# Reshaping a minibinder against translation initiation factor IF-3

The surface this binder covers on bacterial translation initiation factor IF-3 is largely helical and rich in positive charge. One helix presents a tyrosine among lysines and arginines, with a small acidic patch near its start. A second helix and a neighboring strand offer more aromatic and charged side chains. The binder, 84 residues long, reaches across both regions with three helices and their loops.

Target sequence: MANEARINHQIRAREVRVIGTDGSQLGVMPLHEALKMVETQGIDLVEVSPEAQPPVCRMMDYGKYRYQQRKRSQGAKKKQTFVAVKEVKMGSRTDPHDLVYKVRNIRKFIERGQRVKVSVFFRGREITHPELGREMLNRVVGQVQDVAKVDITPRLEGRSMALLLVPKHA

Starting binder: SEYEELVRKYRAELIEEAEFFLEMIEHAFRRGDDEFIEQILKDFKDEVEDVLFEIDDEKAEKEIKEFGEELYEKLLEKVKELRQ

This is the structural model for those sequences.
């Protein structure tokens, strides 16, 4: 609702200023004349500046415009929630198969230019053995050192131990 | 389980996107806008990739990838139907 413009017969002004599909100024004309032009071309008349006098309308494919706006909004939202740092979680006793998968994900994020926080979580009494977390993290670093470098060395953070990896080169 | 809930969530998300993209393909075809049809197809593939990128479970990733490919084929079939 907030992003919905009046189009075609929803426009209530007697005269409108029309902008063509290429951005050209087509001038001020009666609404019915503008509507006939867009009907002939099989596109829409979109009231883009309802508060102007006369209102400014643009000739466009409104469905395509709405689609593109949705994609821009989704892209901006993804960028806003796109934390520069991705987190990859594992256990202190992660099995070899799952480790391969985790390393693959770390590589994937690094290759896209992202920073990666690698976190080893401790379950129950595992917290009394932080050396296992360090060993797991060292193993991960060894397997990605061709594409990543350690920016923040391992730190115990409550029930987990984490480090930060960054891309080696652009 | 957590795995099953994750798969259900992403399947539902992709279904909703596929339905929207089918509507937009029909719209683009009615306008004779072939460039827009190609962009829609690419955008759907990108959407599937974005979903897959966030999955941190190998089995779930595989299932969602296969489902995304299945939905993409339905989009392609729709384009072929419209052009006949």
């Amino acid at each position: 609702m907030a992003n919905e413009a009046r189009i075609n017969h929803q426009i209530r002004a007697r005269e409108v200023r029309v902008i063509g599909t290429d951005g050209s100024q087509l001038g001020v004309m009666p609404l019915h004349e503008a509507l006939k032009m867009v009907e002939t071309q099989g596109i829409d008349l979109v009231e883009v500046s309802p508060e102007a006098q006369p209102p400014v309308c643009r000739m466009m494919d409104y469905g395509k415009y709405r689609y593109q706006q949705r994609k821009r909004s989704q892209g901006a939202k993804k960028k806003q929630t796109f934390v520069a740092v991705k987190e990859v979680k594992m256990g202190s006793r992660t099995d070899p198969h799952d480790l391969v998968y985790k390393v693959r994900n770390i590589r994937k994020f690094i290759e896209r230019g992202q920073r990666v926080k690698v976190s080893v979580f401790f379950r129950g009494r595992e917290i009394t053995h932080p050396e296992l977390g360090r060993e797991m993290l060292n193993r991960v670093v060894g397997q990605v050192q061709d594409v990543a470098k350690v920016d923040i060395t391992p730190r115990l953070e409550g029930r987990s131990m984490a480090l930060l990896l960054v891309p080696k080169h652009a | 389980s957590e795995y099953e809930e994750l798969v259900r969530k992403y399947r539902a998300e992709l279904i909703e996107e596929a339905e929207f993209f089918l509507e937009m393909i029909e719209h683009a075809f009615r306008r004779g806008d072939d460039e827009f049809i190609e962009q829609i197809l690419k955008d759907f593939k990108d959407e599937v990739e974005d979903v897959l990128f966030e999955i941190d479970d190998e089995k779930a990733e595989k299932e969602i990838k296969e489902f995304g490919e299945e939905l993409y084929e339905k989009l392609l079939e729709k384009v072929k139907e419209l052009r006949q």

All structures and binding effects described here are predicted by computation, and none is an experimental result. Each mutant is compared with its parent, the best design up to that point.

## 1. p.Asp56Ile/p.Glu61Arg

The binder's loop residue Asp56 pairs with target Lys102 and hydrogen-bonds to Asn105, while its Glu61, in helix 3, engages target Tyr101 and Arg104. The predicted effect is negative. The binder shifts, taking Ile56 to the target's Arg155–Ala162 stretch and Arg61 to target Glu87. Binder Phe53 loses its seat on target Lys108, Phe109 and Arg112, a plausible cost.

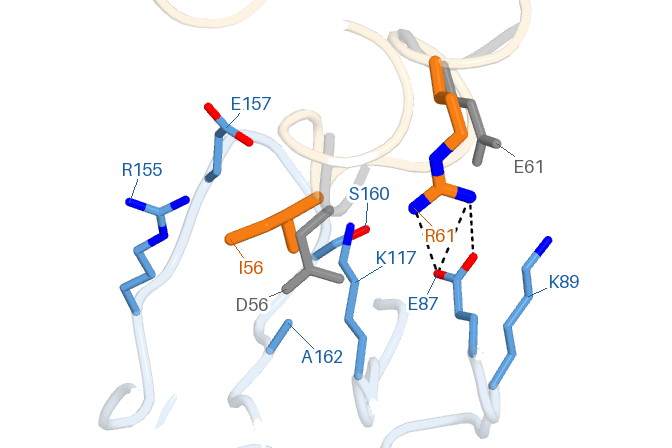
p.Asp56Ile/p.Glu61Arg near target Glu87 and Glu157, with the parent overlaid on the new pose; old side chains are gray, new ones orange and target residues blue. Each close-up shows one of several predicted models, with close polar atoms joined by dashes; the text counts only contacts that most of the models share.

## 2. p.Arg31Glu/p.Glu58Asp

Binder Arg31, in helix 1, meets target Gly42, Asp44 and Asp61. Glu58, in helix 3, lies against target His97 and Tyr101. This mutant comes out far behind in the prediction. Glu31 brings negative charge beside target Asp61, so repulsion probably contributes. The shorter Asp58 trades its old partners for target Lys102.

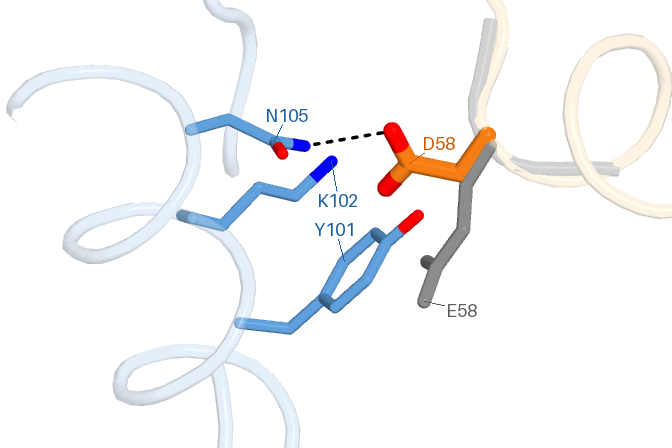
p.Glu58Asp near target Tyr101, Lys102 and Asn105, with the parent overlaid on the new pose.

## 3. p.His27Leu/p.Glu61Trp

His27, in binder helix 1, hydrogen-bonds to target Asp61 and rests on Gly63; binder Glu61 holds target Tyr101 and Arg104. The pair is predicted to weaken binding sharply. Leu27 only grazes Gly63, and Trp61 finds no lasting partner. Losing polar anchors in both regions may explain the large drop.

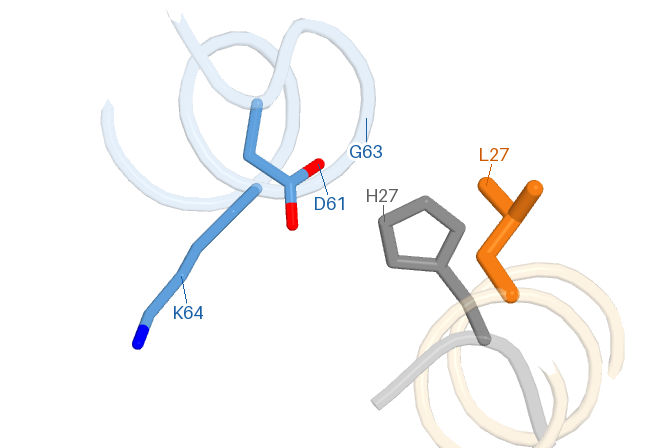
p.His27Leu beside target Asp61, Gly63 and Lys64.

## 4. p.His27Leu/p.Glu54Tyr

Binder His27, the partner of target Asp61, now changes alongside Glu54, which ends helix 2 and pairs with target Lys86. The mutant comes out behind in the prediction. Leucine again cannot supply histidine's hydrogen bond, and Tyr54 leans on target Thr81, apparently without making up for the lost salt bridge.

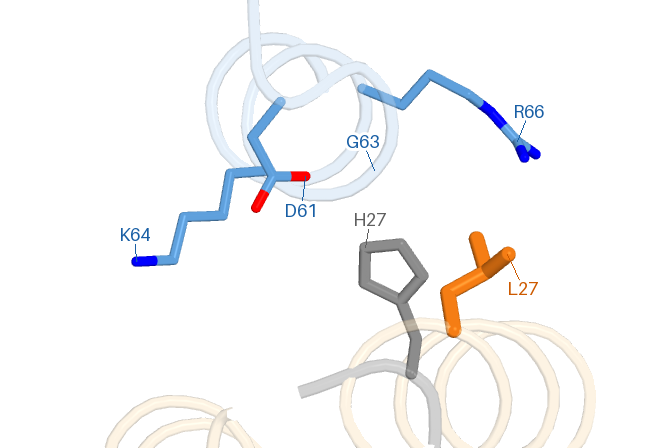
p.His27Leu among target Asp61, Gly63, Lys64 and Arg66.

## 5. p.Asp33Gln/p.Asp56Gln

Binder loop residue Asp33 pairs with target Lys64 but sits near the like-charged Asp61. Binder Asp56 contacts target Lys102 and Asn105. The predicted effect is positive, and both mutations pass into the new parent.

Gln33 hydrogen-bonds to target Asp61, plausibly turning repulsion into attraction. Gln56 reaches the backbone of target Glu87 and lies against Phe109. Binder helix 1 also picks up target Arg66 and Gln74. Either glutamine, or both, could be responsible.

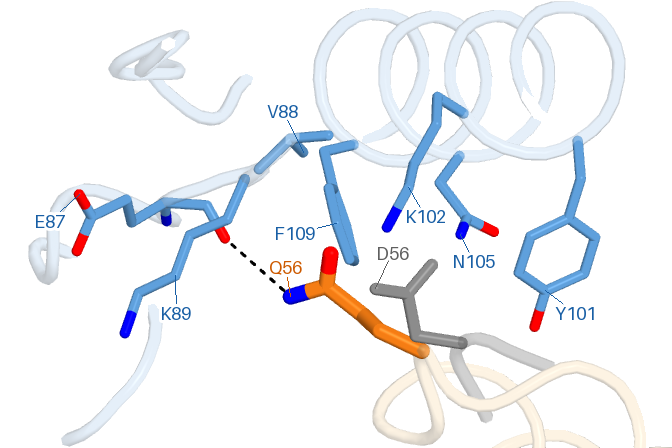
p.Asp56Gln amid target Glu87, Lys102, Asn105 and Phe109.

## 6. p.Met24Lys/p.Gln56Arg

Met24, in binder helix 1, covers target Gly63 and Tyr67, while Gln56 touches target Glu87 and Phe109. The predicted effect is strongly negative. No reliable binding arrangement emerges, so the new contacts are unknown. Adding positive charge against an already basic surface is one possible cause.

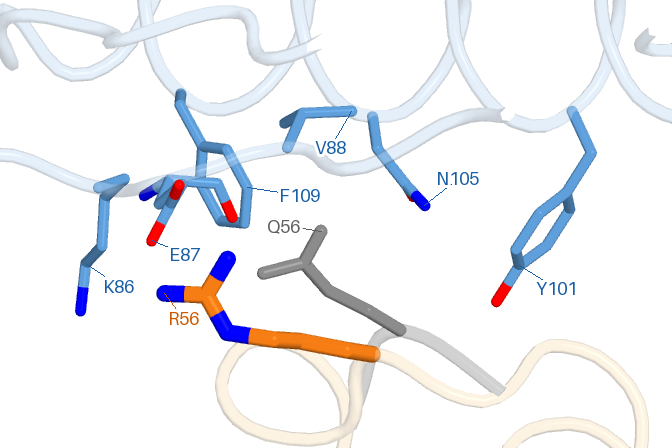
p.Gln56Arg near target Glu87, Asn105 and Phe109, with the mutant overlaid on the parent's pose.

## 7. p.Arg31Met/p.Gln56Lys

In this parent, binder Arg31 pairs with target Asp44 and Asp61, and Gln56 bonds to the target's Glu87 backbone. The prediction puts the mutant far behind. Met31 touches Asp61 but cannot form salt bridges, and Lys56 ends up against target Lys86. Both look like poor electrostatic matches.

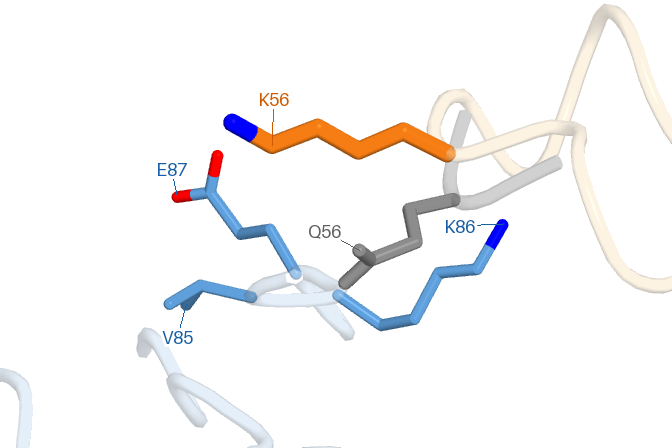
p.Gln56Lys near target Val85, Lys86 and Glu87, with the parent overlaid on the new pose.

## 8. p.Met24Gln/p.Phe53Asp

Binder Met24 covers target Gly63 and Tyr67. Phe53, late in helix 2, nestles against target Lys108, Phe109 and Arg112. These mutations are predicted to weaken binding greatly. Gln24 keeps only Tyr67, while Asp53 forms salt bridges with Lys108 and Arg112. Long basic side chains also offer nonpolar surface, which an aromatic ring may use better than a small acid can.

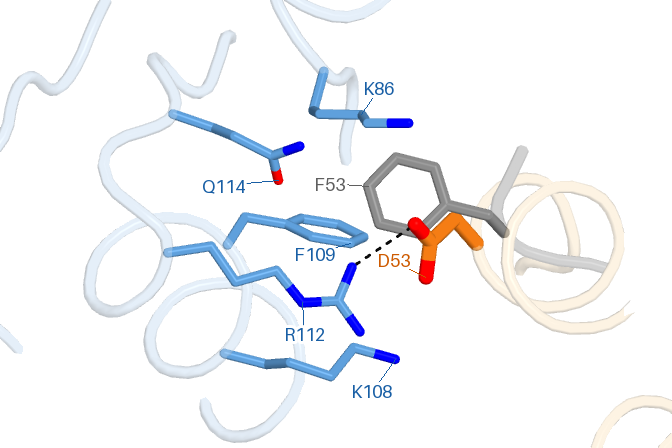
p.Phe53Asp facing target Lys108, Phe109 and Arg112.

## 9. p.Phe20Met/p.Gln56Asp

Phe20, in binder helix 1, spans target Arg66, Tyr67 and Arg70; Gln56 contacts target Glu87 and Phe109. The predicted effect is negative. Met20 retains just Arg70, suggesting that the flat ring fits this site better. Asp56 returns to target Lys102 and Asn105.

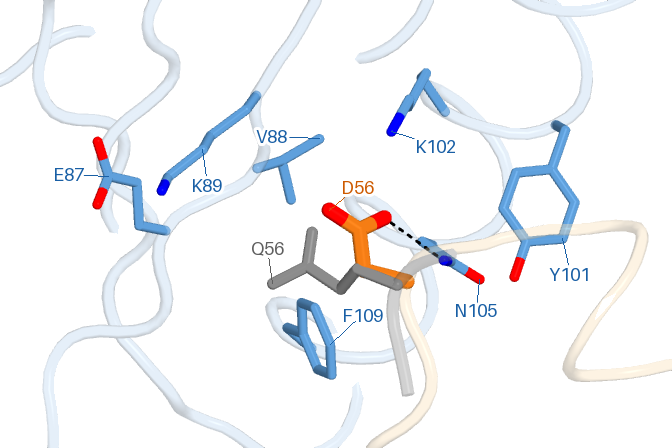
p.Gln56Asp among target Glu87, Lys102, Asn105 and Phe109.

## 10. p.His27Asn/p.Ile55Tyr

Binder His27 bonds to target Asp61, whereas loop residue Ile55 only brushes target Tyr101, Asn105 and Lys108. This combination comes out behind in the prediction. Asn27 is polar yet makes no stable contact, perhaps because it is too short. Tyr55 bonds to target Lys108 only through its backbone.

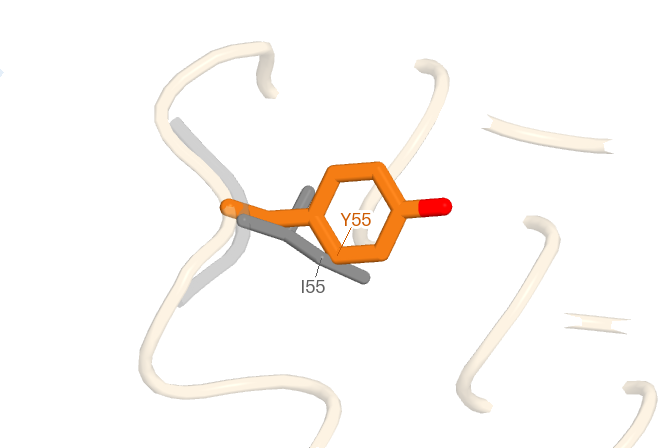
p.Ile55Tyr, with no target residue near enough to be drawn.

## 11. p.Glu23Ser/p.Glu58Tyr

Glu23, in binder helix 1, pairs with target Arg66. Binder Glu58 rests on target Tyr101, near the like-charged Asp98. Together the changes are predicted to weaken binding. Tyr58 stays on Tyr101 and removes the charge conflict, but Ser23 has no steady partner. Binder Phe20 also lets go of Arg66, so losing that arginine may be the main cost.

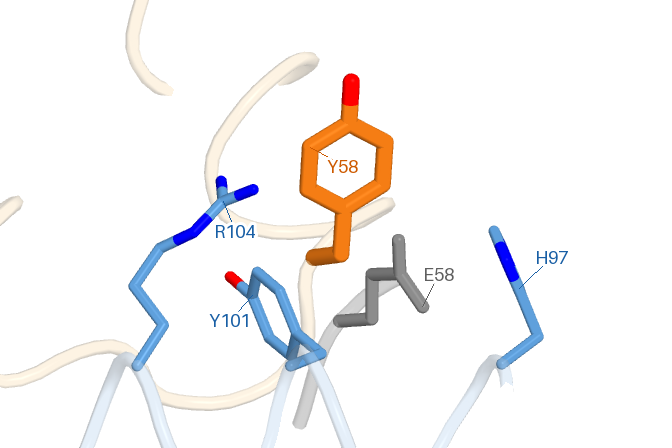
p.Glu58Tyr beside target His97, Tyr101 and Arg104.

## 12. p.Arg31Phe/p.Phe36Pro

Binder Arg31 engages target Asp44 and Asp61, and Phe36, in helix 2, lies on target Lys64 and Tyr67. The predicted effect is heavily negative. Phe31 merely skims target Gly42, Pro36 makes no lasting contact, and binder Gln33 loses its bond to Asp61. Proline may also disturb the helix.

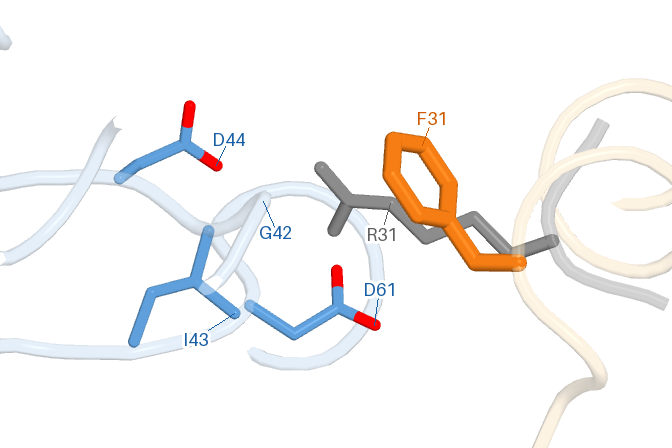
p.Arg31Phe near target Gly42, Ile43, Asp44 and Asp61.

## 13. p.Glu17Asp/p.Phe21Asn

In binder helix 1, Glu17 engages target Arg70 and Gln74, while Phe21 leans on target Tyr67. The mutant comes out ahead in the prediction and becomes the parent, with both mutations kept.

Asp17 preserves both interactions, and binder Glu16 joins it on Arg70, which may help. However, Asn21 has little contact with Tyr67, and binder Asp43 loses its salt bridge to target Lys71. The contacts explain this gain only partly.

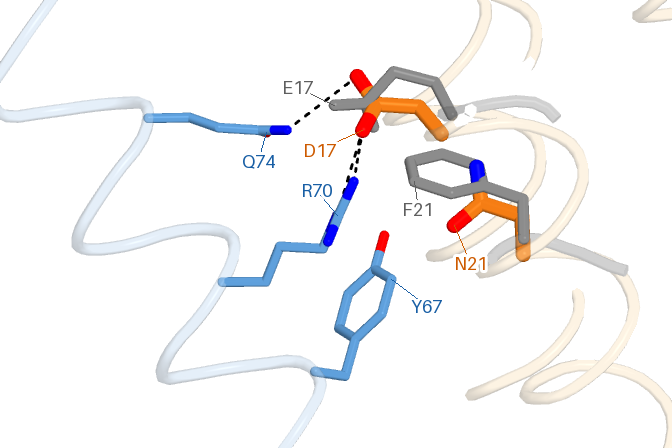
p.Glu17Asp/p.Phe21Asn alongside target Tyr67, Arg70 and Gln74.

## 14. p.Gln39Glu/p.Gln56Asp

Gln39, in binder helix 2, just brushes target Tyr67; Gln56 touches target Glu87 and Phe109. The prediction places this mutant behind its parent. Glu39 remains peripheral, and Asp56 again switches to target Lys102 and Asn105. That hints that glutamine's contacts are worth more, although an effect of the new charge at 39 cannot be excluded.

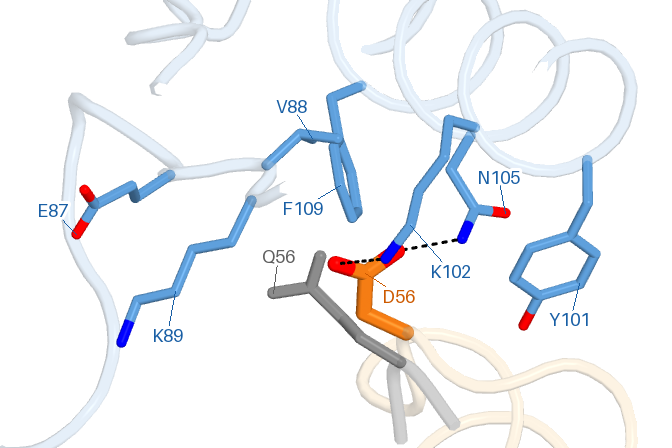
p.Gln56Asp with target Glu87, Lys102, Asn105 and Phe109.

## 15. p.Gln56Arg/p.Glu58Val

Binder Gln56 contacts target Glu87 and Phe109, while Glu58 now hydrogen-bonds to target His97 and Tyr101. The pair is predicted to weaken binding substantially. Arg56 keeps the Glu87 backbone bond but leaves Phe109. Val58 still touches Tyr101 without either hydrogen bond, and binder Glu61 loses its bond to that tyrosine. Extra positive charge and a thinner polar network could both contribute.

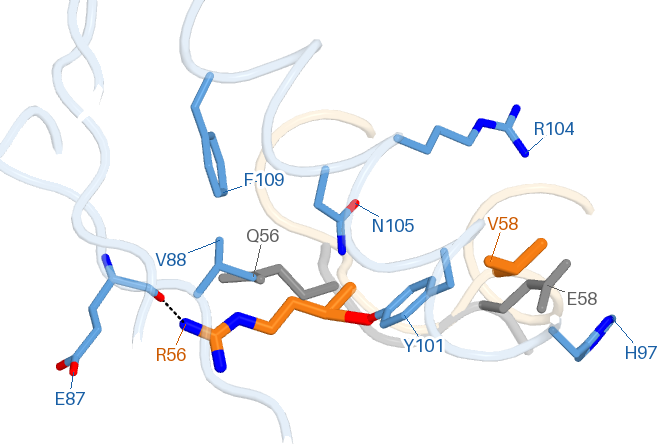
p.Gln56Arg/p.Glu58Val near target Glu87, His97, Tyr101 and Phe109.

## 16. p.Phe20Trp/p.Met24Arg

Binder Phe20 and Met24 both lie on target Tyr67, with Phe20 also reaching Arg66 and Arg70, and Met24 reaching Gly63. This mutant comes out far behind in the prediction. Trp20 keeps the arginines but leaves Tyr67. Arg24 hydrogen-bonds to that tyrosine, yet binder Phe36 loses it along with target Lys64. The bulkier residues seem to disrupt the nonpolar cluster.

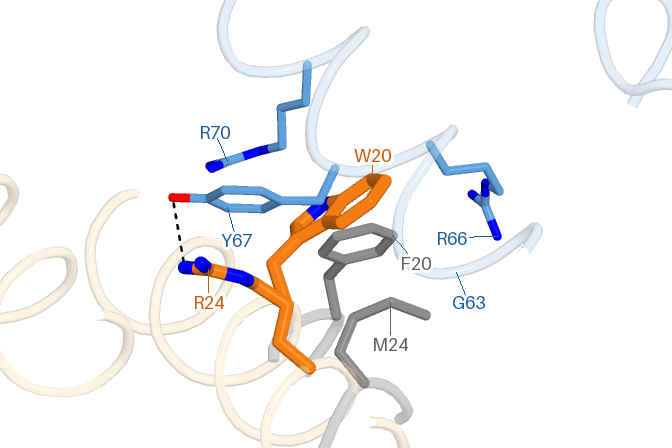
p.Phe20Trp/p.Met24Arg against target Gly63, Arg66, Tyr67 and Arg70.

## What IF-3 wants from a binder

The best design is mutant 13, carrying p.Glu17Asp/p.Phe21Asn/p.Asp33Gln/p.Asp56Gln. It comes out far ahead of the start in the prediction, with a confidently modelled interface.

Final binder: SEYEELVRKYRAELIEDAEFNLEMIEHAFRRGQDEFIEQILKDFKDEVEDVLFEIQDEKAEKEIKEFGEELYEKLLEKVKELRQ

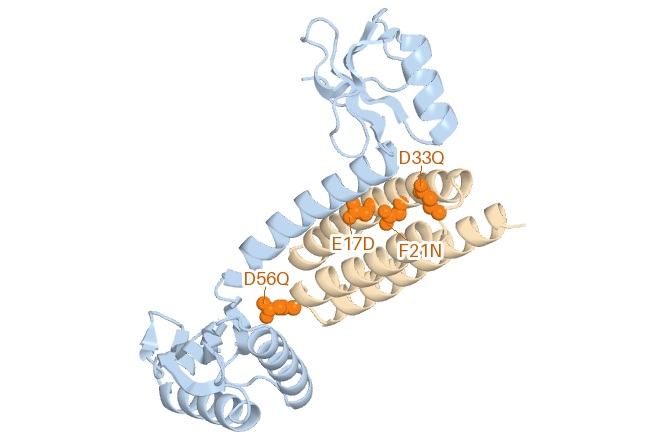
The final complex, with the target pale blue, the binder pale orange and side chains that differ from the start as orange spheres.

Because the mutations came in pairs, preferences at single positions are inferences. The predictions favor nonpolar cover for target Tyr67, supplied by binder Phe20, Met24, Phe36 and Ile40, while position 21 need not be aromatic. Beside this cluster, they favor acids at binder positions 16, 17 and 23 facing target Arg70 and Arg66. The target's acidic patch, Asp44 and Asp61, is best met by binder Arg31 and the hydrogen-bonding His27 and Gln33.

Across the second region, the predictions favor an aromatic ring at binder position 53 against target Lys108, Phe109 and Arg112, and a neutral glutamine at 56. Binder glutamates serve at 54 for target Lys86, and at 58 and 61 around target His97, Tyr101 and Arg104.

The changes to avoid, judging by these predictions, are lysine or arginine at binder positions 24 and 56, removal of Arg31 or His27, proline at 36, and trading the ring at 53 for an acid, even one that makes new salt bridges.